A minibinder against a MerR family transcriptional regulator

The binder covered a mostly helical surface of a MerR family transcriptional regulator from unclassified Alphaproteobacteria, where leucines and tyrosines lay among several arginines. All the structures and changes in binding described here were computed from models of the interface, and none was measured.

Target sequence: MIDSVPSDRSRFYSVAELANEFSLTSQGIRFYEESGLIAPARVGRTRVFNYQDRARLVLIQRLRRLGFSIEAIREYLSLYKADETGAAQYRRGLERIAERIRELEGKRRDLEETLAGLHTLEVEAKERLDRALLEESKRQRNKNTNGKLARRSS

Starting minibinder, 66 residues: MTAKEILEEARERLEAIFADGTPEEREAGFDAAIIRVMALAFENGISQSQLFDALYDLQQIEDELN

Backbone model:
Amino acid sequence: MIDSVPSDRSRFYSVAELANEFSLTSQGIRFYEESGLIAPARVGRTRVFNYQDRARLVLIQRLRRLGFSIEAIREYLSLYKADETGAAQYRRGLERIAERIRELEGKRRDLEETLAGLHTLEVEAKERLDRALLEESKRQRNKNTNGKLARRSS
Amino acid sequence: MTAKEILEEARERLEAIFADGTPEEREAGFDAAIIRVMALAFENGISQSQLFDALYDLQQIEDELN
Repeated sequence: MIDSVPSDRSRFYSVAELANEFSLTSQGIRFYEESGLIAPARVGRTRVFNYQDRARLVLIQRLRRLGFSIEAIREYLSLYKADETGAAQYRRGLERIAERIRELEGKRRDLEETLAGLHTLEVEAKERLDRALLEESKRQRNKNTNGKLARRSS
Repeated sequence: MTAKEILEEARERLEAIFADGTPEEREAGFDAAIIRVMALAFENGISQSQLFDALYDLQQIEDELN
């Protein structure tokens, strides 16, 4: 299957072709370039996108649909250093991984603290609701009893 | 894992989803396949160039399945 899939790695795309194919505006694609997410080549003043630029655009669109911010996407792509091999690639990758782990661990701690606080509020709110419903039920029962006694006395 | 093996795993997952999935499930399945390929590529030291080769091929596979 993969070997039979048409793949034209020698093809180049214009902004208009990519915009049309992916239902984007040309301004939308330029925004991704200005944001540092894609870097097409130039032929004169014209942007020229190769097959890897197209794949990058697809990735960006999918991650955006998943709710990733522009900054998050740029950070994740920076973890994949171009054209390096061996120890230097792994050293740089480990540095970026460690930094990302520290950042995500901090966000996780903040989230965990928020969830714990919400769970505490939920327990307290449920207890107050239960007490309020019990008091309302007692008042309704007492109100009905007083009303029954008052009506019979009348 | 090689880039080819990563793509083969992603293809198998897409085929399963596309066999019975609604259009919405297929979209979500493709998104999941992208994330899976990125994670496996990172774990296996795949270069950025190899990552985008794989992602390009993944989209061609999706087009074929649609």

The binder met this surface with its second and third helices. From helix 2, E27 and D31 formed salt bridges with target R62, while M38 and F42 lay against leucines and Y80 of the target. From helix 3, F52 nestled among target Q52, A55, R56, L59 and L77, and D53 and D57 paired with target R9. Each step made one or more replacements in the binder, working from the running best and being compared with it.

The first step was D63E, in helix 3, and its predicted effect was positive. The aspartate had no steady partner, whereas the glutamate formed a salt bridge with target R54. The extra reach may have helped, even though it brought the acid near target E21 and binder E62 lost its bridge to target R62. The replacement was carried forward.

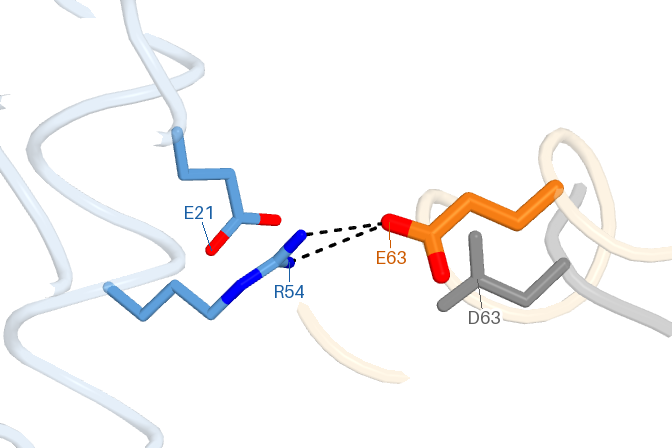
D63E beside target E21 and R54, with the old side chain gray, the new one orange and target residues blue. These views use one predicted model apiece and draw its polar contacts as dashes; some don't hold up in repeat predictions, and the text doesn't count them.

F42Y, in helix 2, left predicted binding about the same. Both rings rested on target L79 and Y80, and the tyrosine traded a contact with target Y90 for one with L94. The hydroxyl appeared to add little, and F42 stayed.

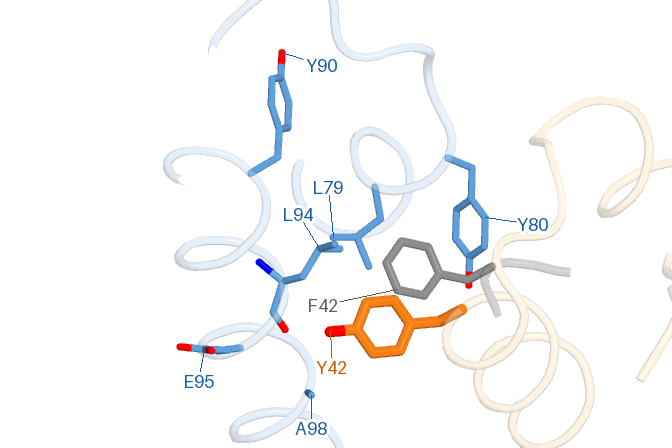
F42Y among target L79, Y80, Y90 and L94.

With Y56L, in helix 3, the binder was predicted to bind far more weakly. The tyrosine had lain against target Y51 and A55, but the leucine variant could not be placed reliably on the target. Leucine offers neither a flat ring nor a polar group, and perhaps this site needed at least one. It was dropped.

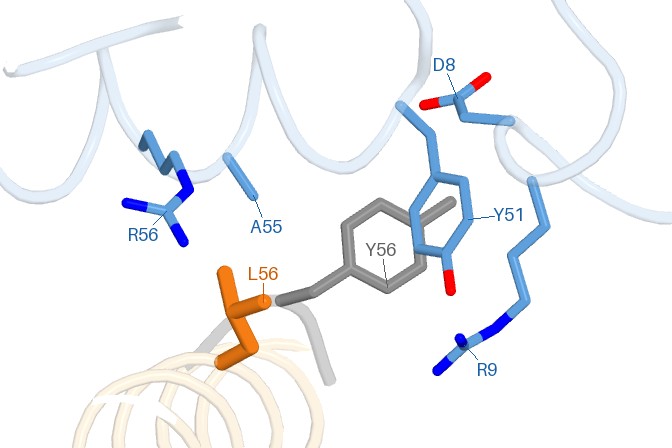
Y56L near target R9, Y51 and A55.

The predicted effect of E63Q was neutral. The amide only grazed target R54, giving up the salt bridge but also removing the like charge near target E21. These changes may have cancelled, or length may have mattered more than charge. The running best kept E63.

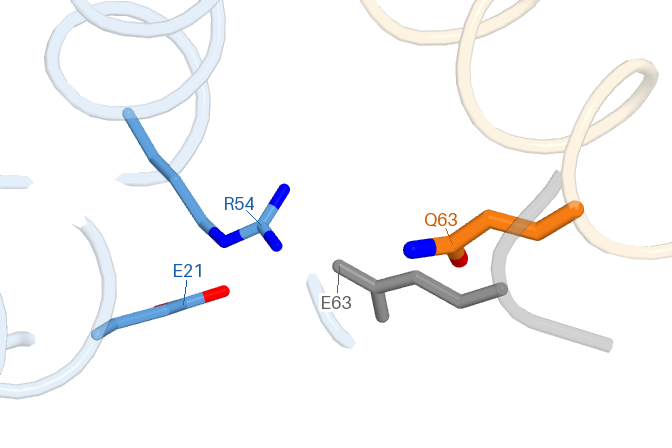
E63Q with target E21 and R54.

D31N, in helix 2, had a negative predicted effect and was set aside. Asparagine still touched target L66, but held target R62 by a hydrogen bond in place of a salt bridge. Since the two side chains are nearly the same shape, the charge was probably what counted.

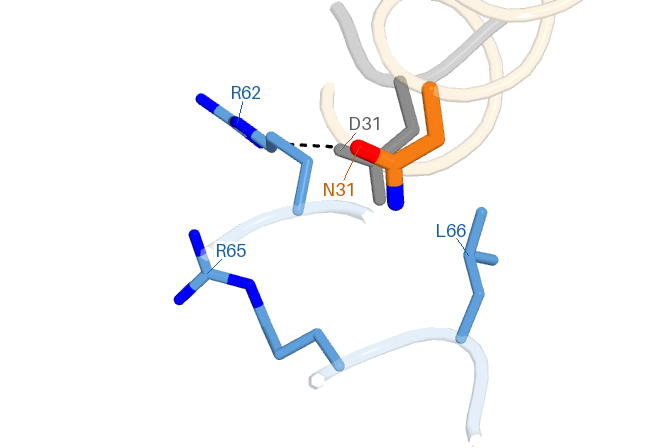
D31N facing target R62, R65 and L66.

Next came E27D, a turn earlier on that helix, and the variant was predicted to bind more tightly. The shorter acid kept the salt bridges to target R62 and R65 and added a backbone hydrogen bond with R62, which suggested a snugger fit against the arginines. This became the running best.

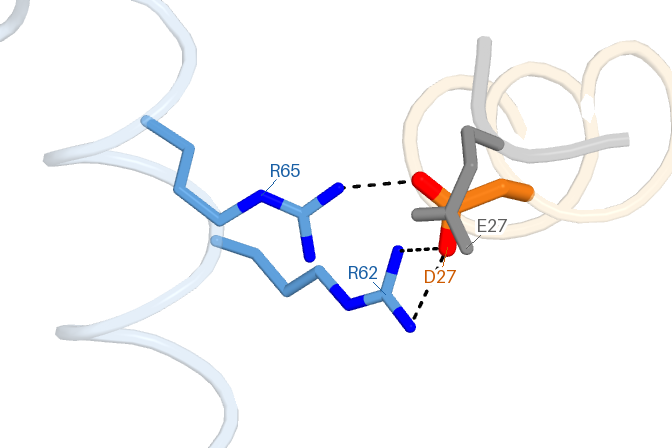
E27D beside target R62 and R65.

For D31K/I35F, both in helix 2, the predicted effect was strongly negative. Both original residues had touched target L66, and D31 had paired with target R62. No dependable arrangement of the complex emerged afterwards. Lysine may have been repelled by the arginines, or phenylalanine may have been too bulky, and neither was kept.

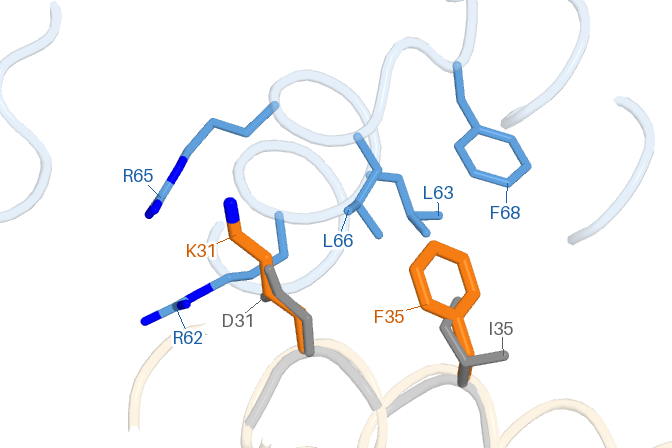
D31K/I35F laid onto the earlier design's pose, near target R62, R65, L66 and F68.

D53I, in helix 3, was predicted to make binding much weaker and was discarded. The aspartate had bridged to target R9 and hydrogen bonded with target Y51 and Q52, while isoleucine merely leaned on Y51 and Q52. Binder D31, S49 and Y56 also lost contacts, so this polar network may have helped to position the whole binder.

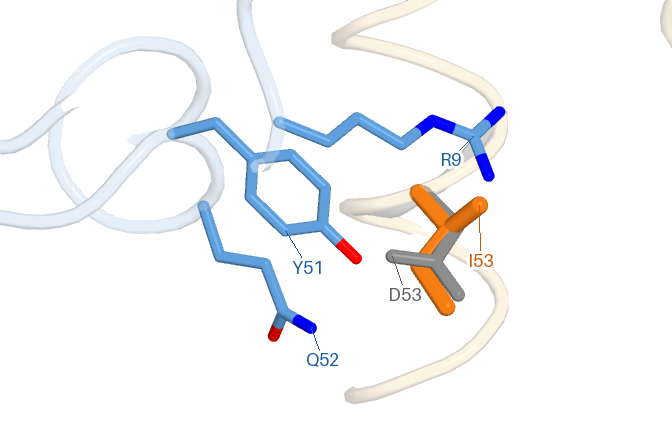
D53I with target R9, Y51 and Q52, the old binder laid onto the new pose.

The Y56D variant was predicted to bind more weakly. Aspartate stayed against target Y51 and gained a salt bridge to target R9 and a hydrogen bond to S7, but both it and binder Q59 lost touch with target A55. The new polar bonds apparently made up only part of what the ring had supplied. Y56 remained.

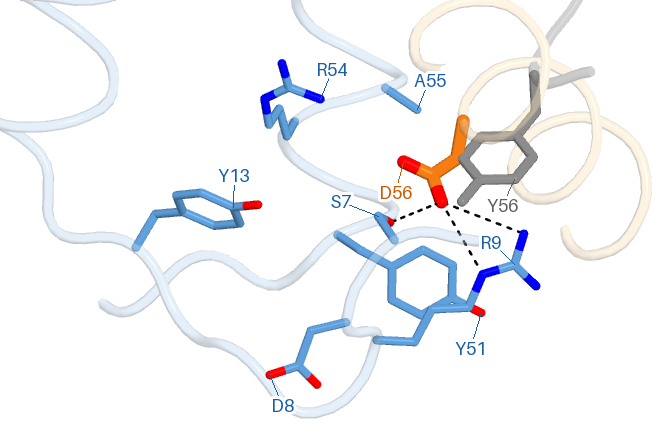
Y56D among target S7, R9, Y51 and A55.

A41D/L55M had a large negative predicted effect and was abandoned. A41 in helix 2 had only brushed target Y80, as had L55 in helix 3 with target L59. The variant gave no trustworthy model of the complex, and those faint contacts did not explain the loss or show which replacement caused it.

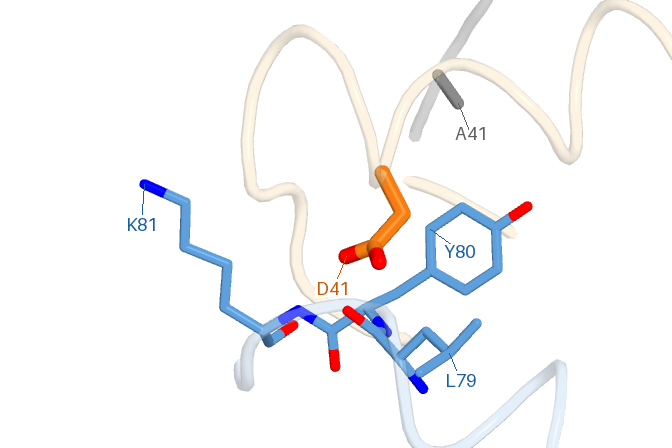
A41D laid onto the earlier design's pose, near target L79, Y80 and K81.

With F30I/F52M, the predicted effect was negative. Isoleucine in helix 2 still lay against target R62, but methionine in helix 3 kept only target Q52 and R56, losing A55, L59 and L77. That loss of nonpolar contact was a plausible cause, although F52M was not tested alone. Both phenylalanines stayed.

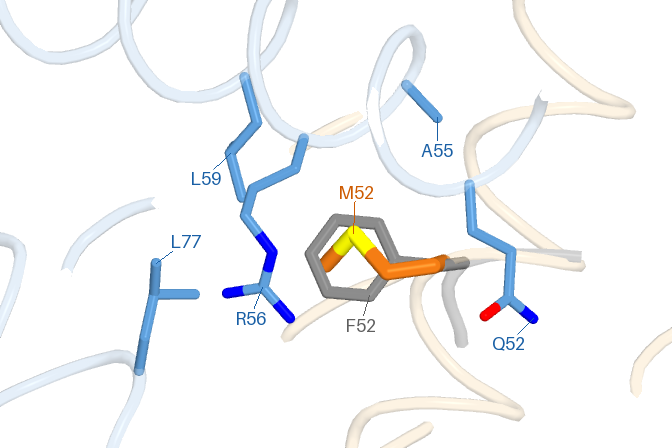
F52M with target Q52, A55, R56, L59 and L77, the old binder laid onto the new pose.

F42L/Y56W gave a binder predicted to bind more tightly. Leucine preserved the contacts with target L79 and Y80. Tryptophan kept those with target R9, Y51 and A55 and extended to D8 and R54, as might be expected of a broad ring that stacks well with arginine. This step alone could not divide the credit, and both replacements entered the running best.

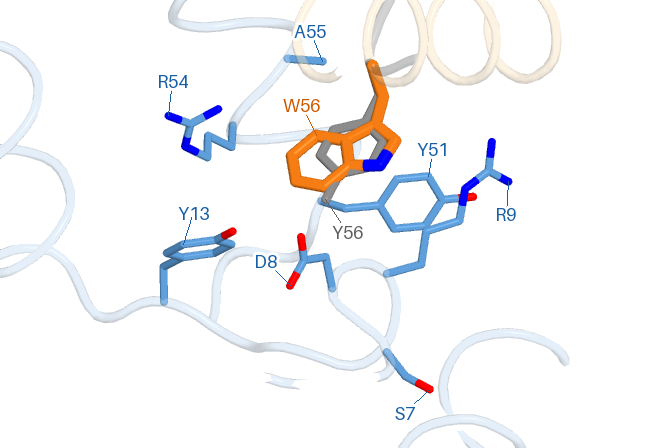
Y56W among target D8, R9, Y51, R54 and A55.

The predicted effect of D27E/W56Y was negative. Glutamate still bridged to target R62 and R65, while tyrosine touched target S7, Y51 and A55 but gave up D8, R9 and R54. Because aspartate had already been favored at position 27, the decline could not be assigned to the smaller ring. The running best stood.

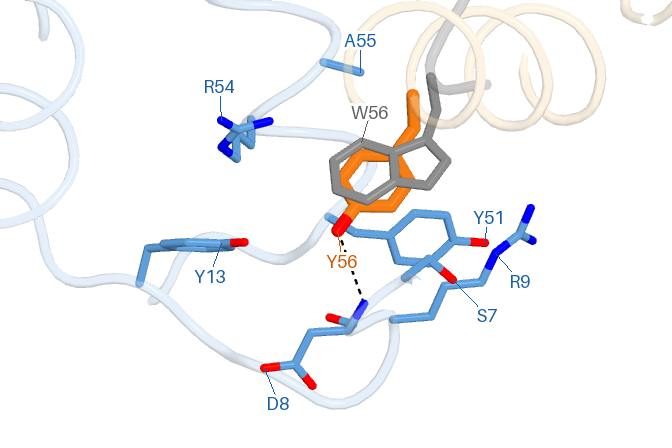
W56Y near target S7, D8, R9, Y51 and R54.

After D31W/L55V, the design was predicted to bind far more weakly. Tryptophan rested on target R62 without the aspartate's salt bridges to R62 and R65, valine met target A55, and binder I34, Q48 and Q59 lost contacts. The result fitted a need for an acid at position 31, though valine may have contributed. Neither was retained.

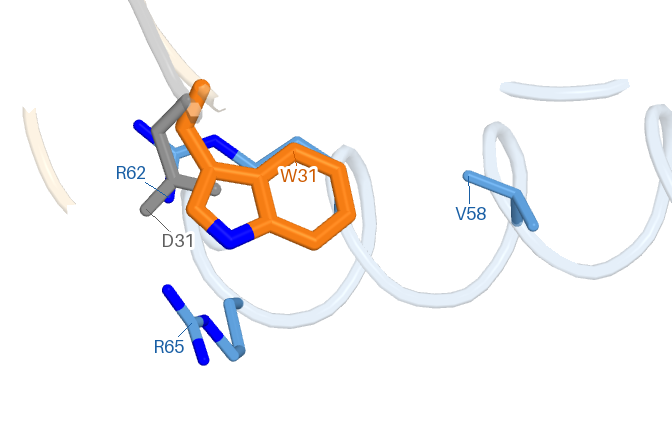
D31W with target V58, R62 and R65, the old binder laid onto the new pose.

Q48S, at the start of helix 3, had a negative predicted effect. Glutamine had hydrogen bonded to target R56 and the backbone of L77, lain against Y80 and made a backbone-to-backbone bond with K81. Serine, seemingly too short, scarcely reached target R56 and Y80, so Q48 was kept.

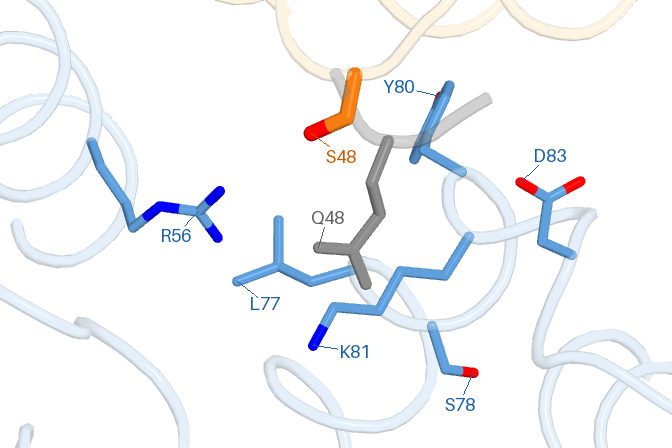
Q48S beside target R56, L77, Y80 and K81.

L42V was predicted to weaken binding and was not adopted. Valine held on to target Y80 but not L79, and binder Q48 lost its backbone bond to target K81. The shorter side chain probably could not span the patch.

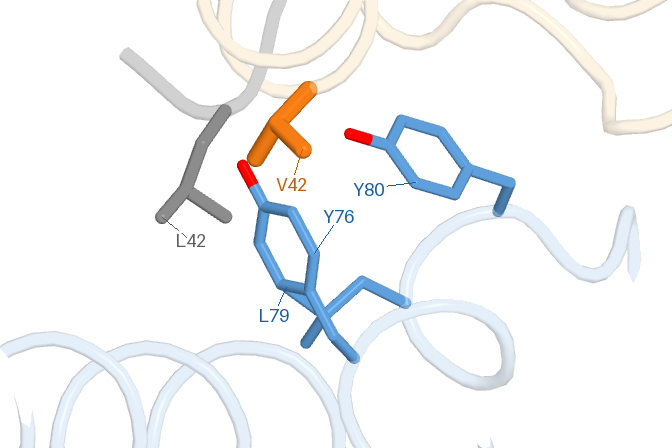
L42V against target Y76, L79 and Y80.

For L42F, the predicted effect was negative, and leucine stayed. Both side chains touched target L79 and Y80, so the contacts did not account for the difference. The comparison did isolate position 42, showing that leucine was favored over phenylalanine when binder W56 was present.

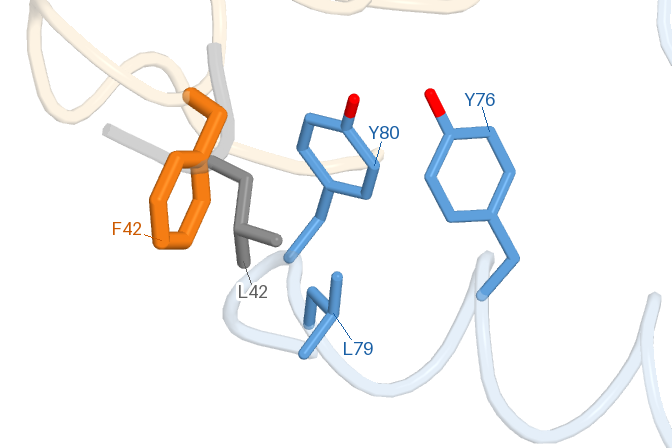
L42F against target Y76, L79 and Y80.

With Q48M, the binder was predicted to bind more weakly. Methionine reached target L77, Y80 and K81, but the glutamine's hydrogen bonds were gone. Together with the serine result, this implied that the site called for both length and a polar tip. Q48 remained.

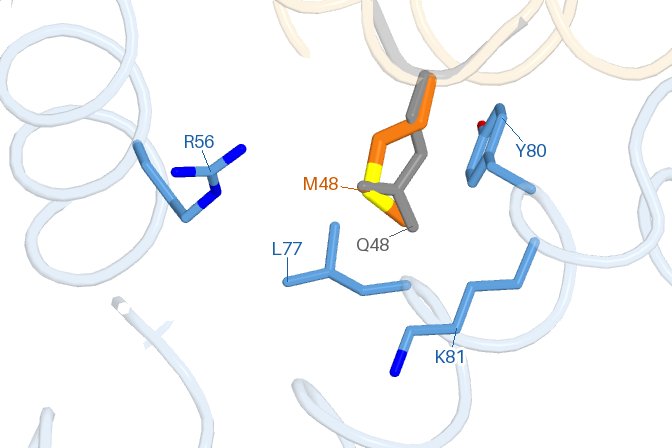
Q48M with target R56, L77, Y80 and K81, the old binder laid onto the new pose.

The best design overall carried E27D/F42L/Y56W/D63E. It was predicted to bind far more tightly than the starting design, and its interface was modelled with confidence.

Final sequence: MTAKEILEEARERLEAIFADGTPEERDAGFDAAIIRVMALALENGISQSQLFDALWDLQQIEEELN

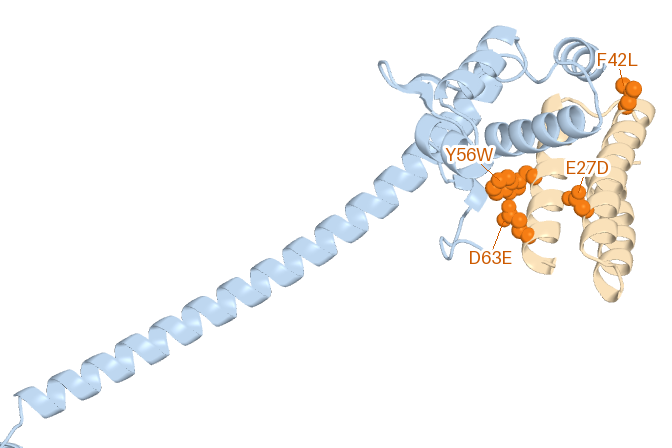
The final complex, with the target pale blue, the binder pale orange and the side chains that differ from the start as orange spheres.

Against this target, the predictions favored acids facing the arginines around a nonpolar center. Aspartates at binder positions 27 and 31 served target R62 and R65, and another at 53 tied together target R9, Y51 and Q52. At position 63, glutamate and glutamine did about equally well. In the center, the favored binder had leucine at 42, a hydrogen-bonding glutamine at 48, phenylalanine at 52 and a large aromatic ring at 56, although the evidence for F52, and for tryptophan over tyrosine, came only from paired replacements. The predictions argued against removing the charge at 31 or 53, giving up the ring at 56, shortening the side chain at 42 or making it aromatic, and putting a short or nonpolar residue at 48.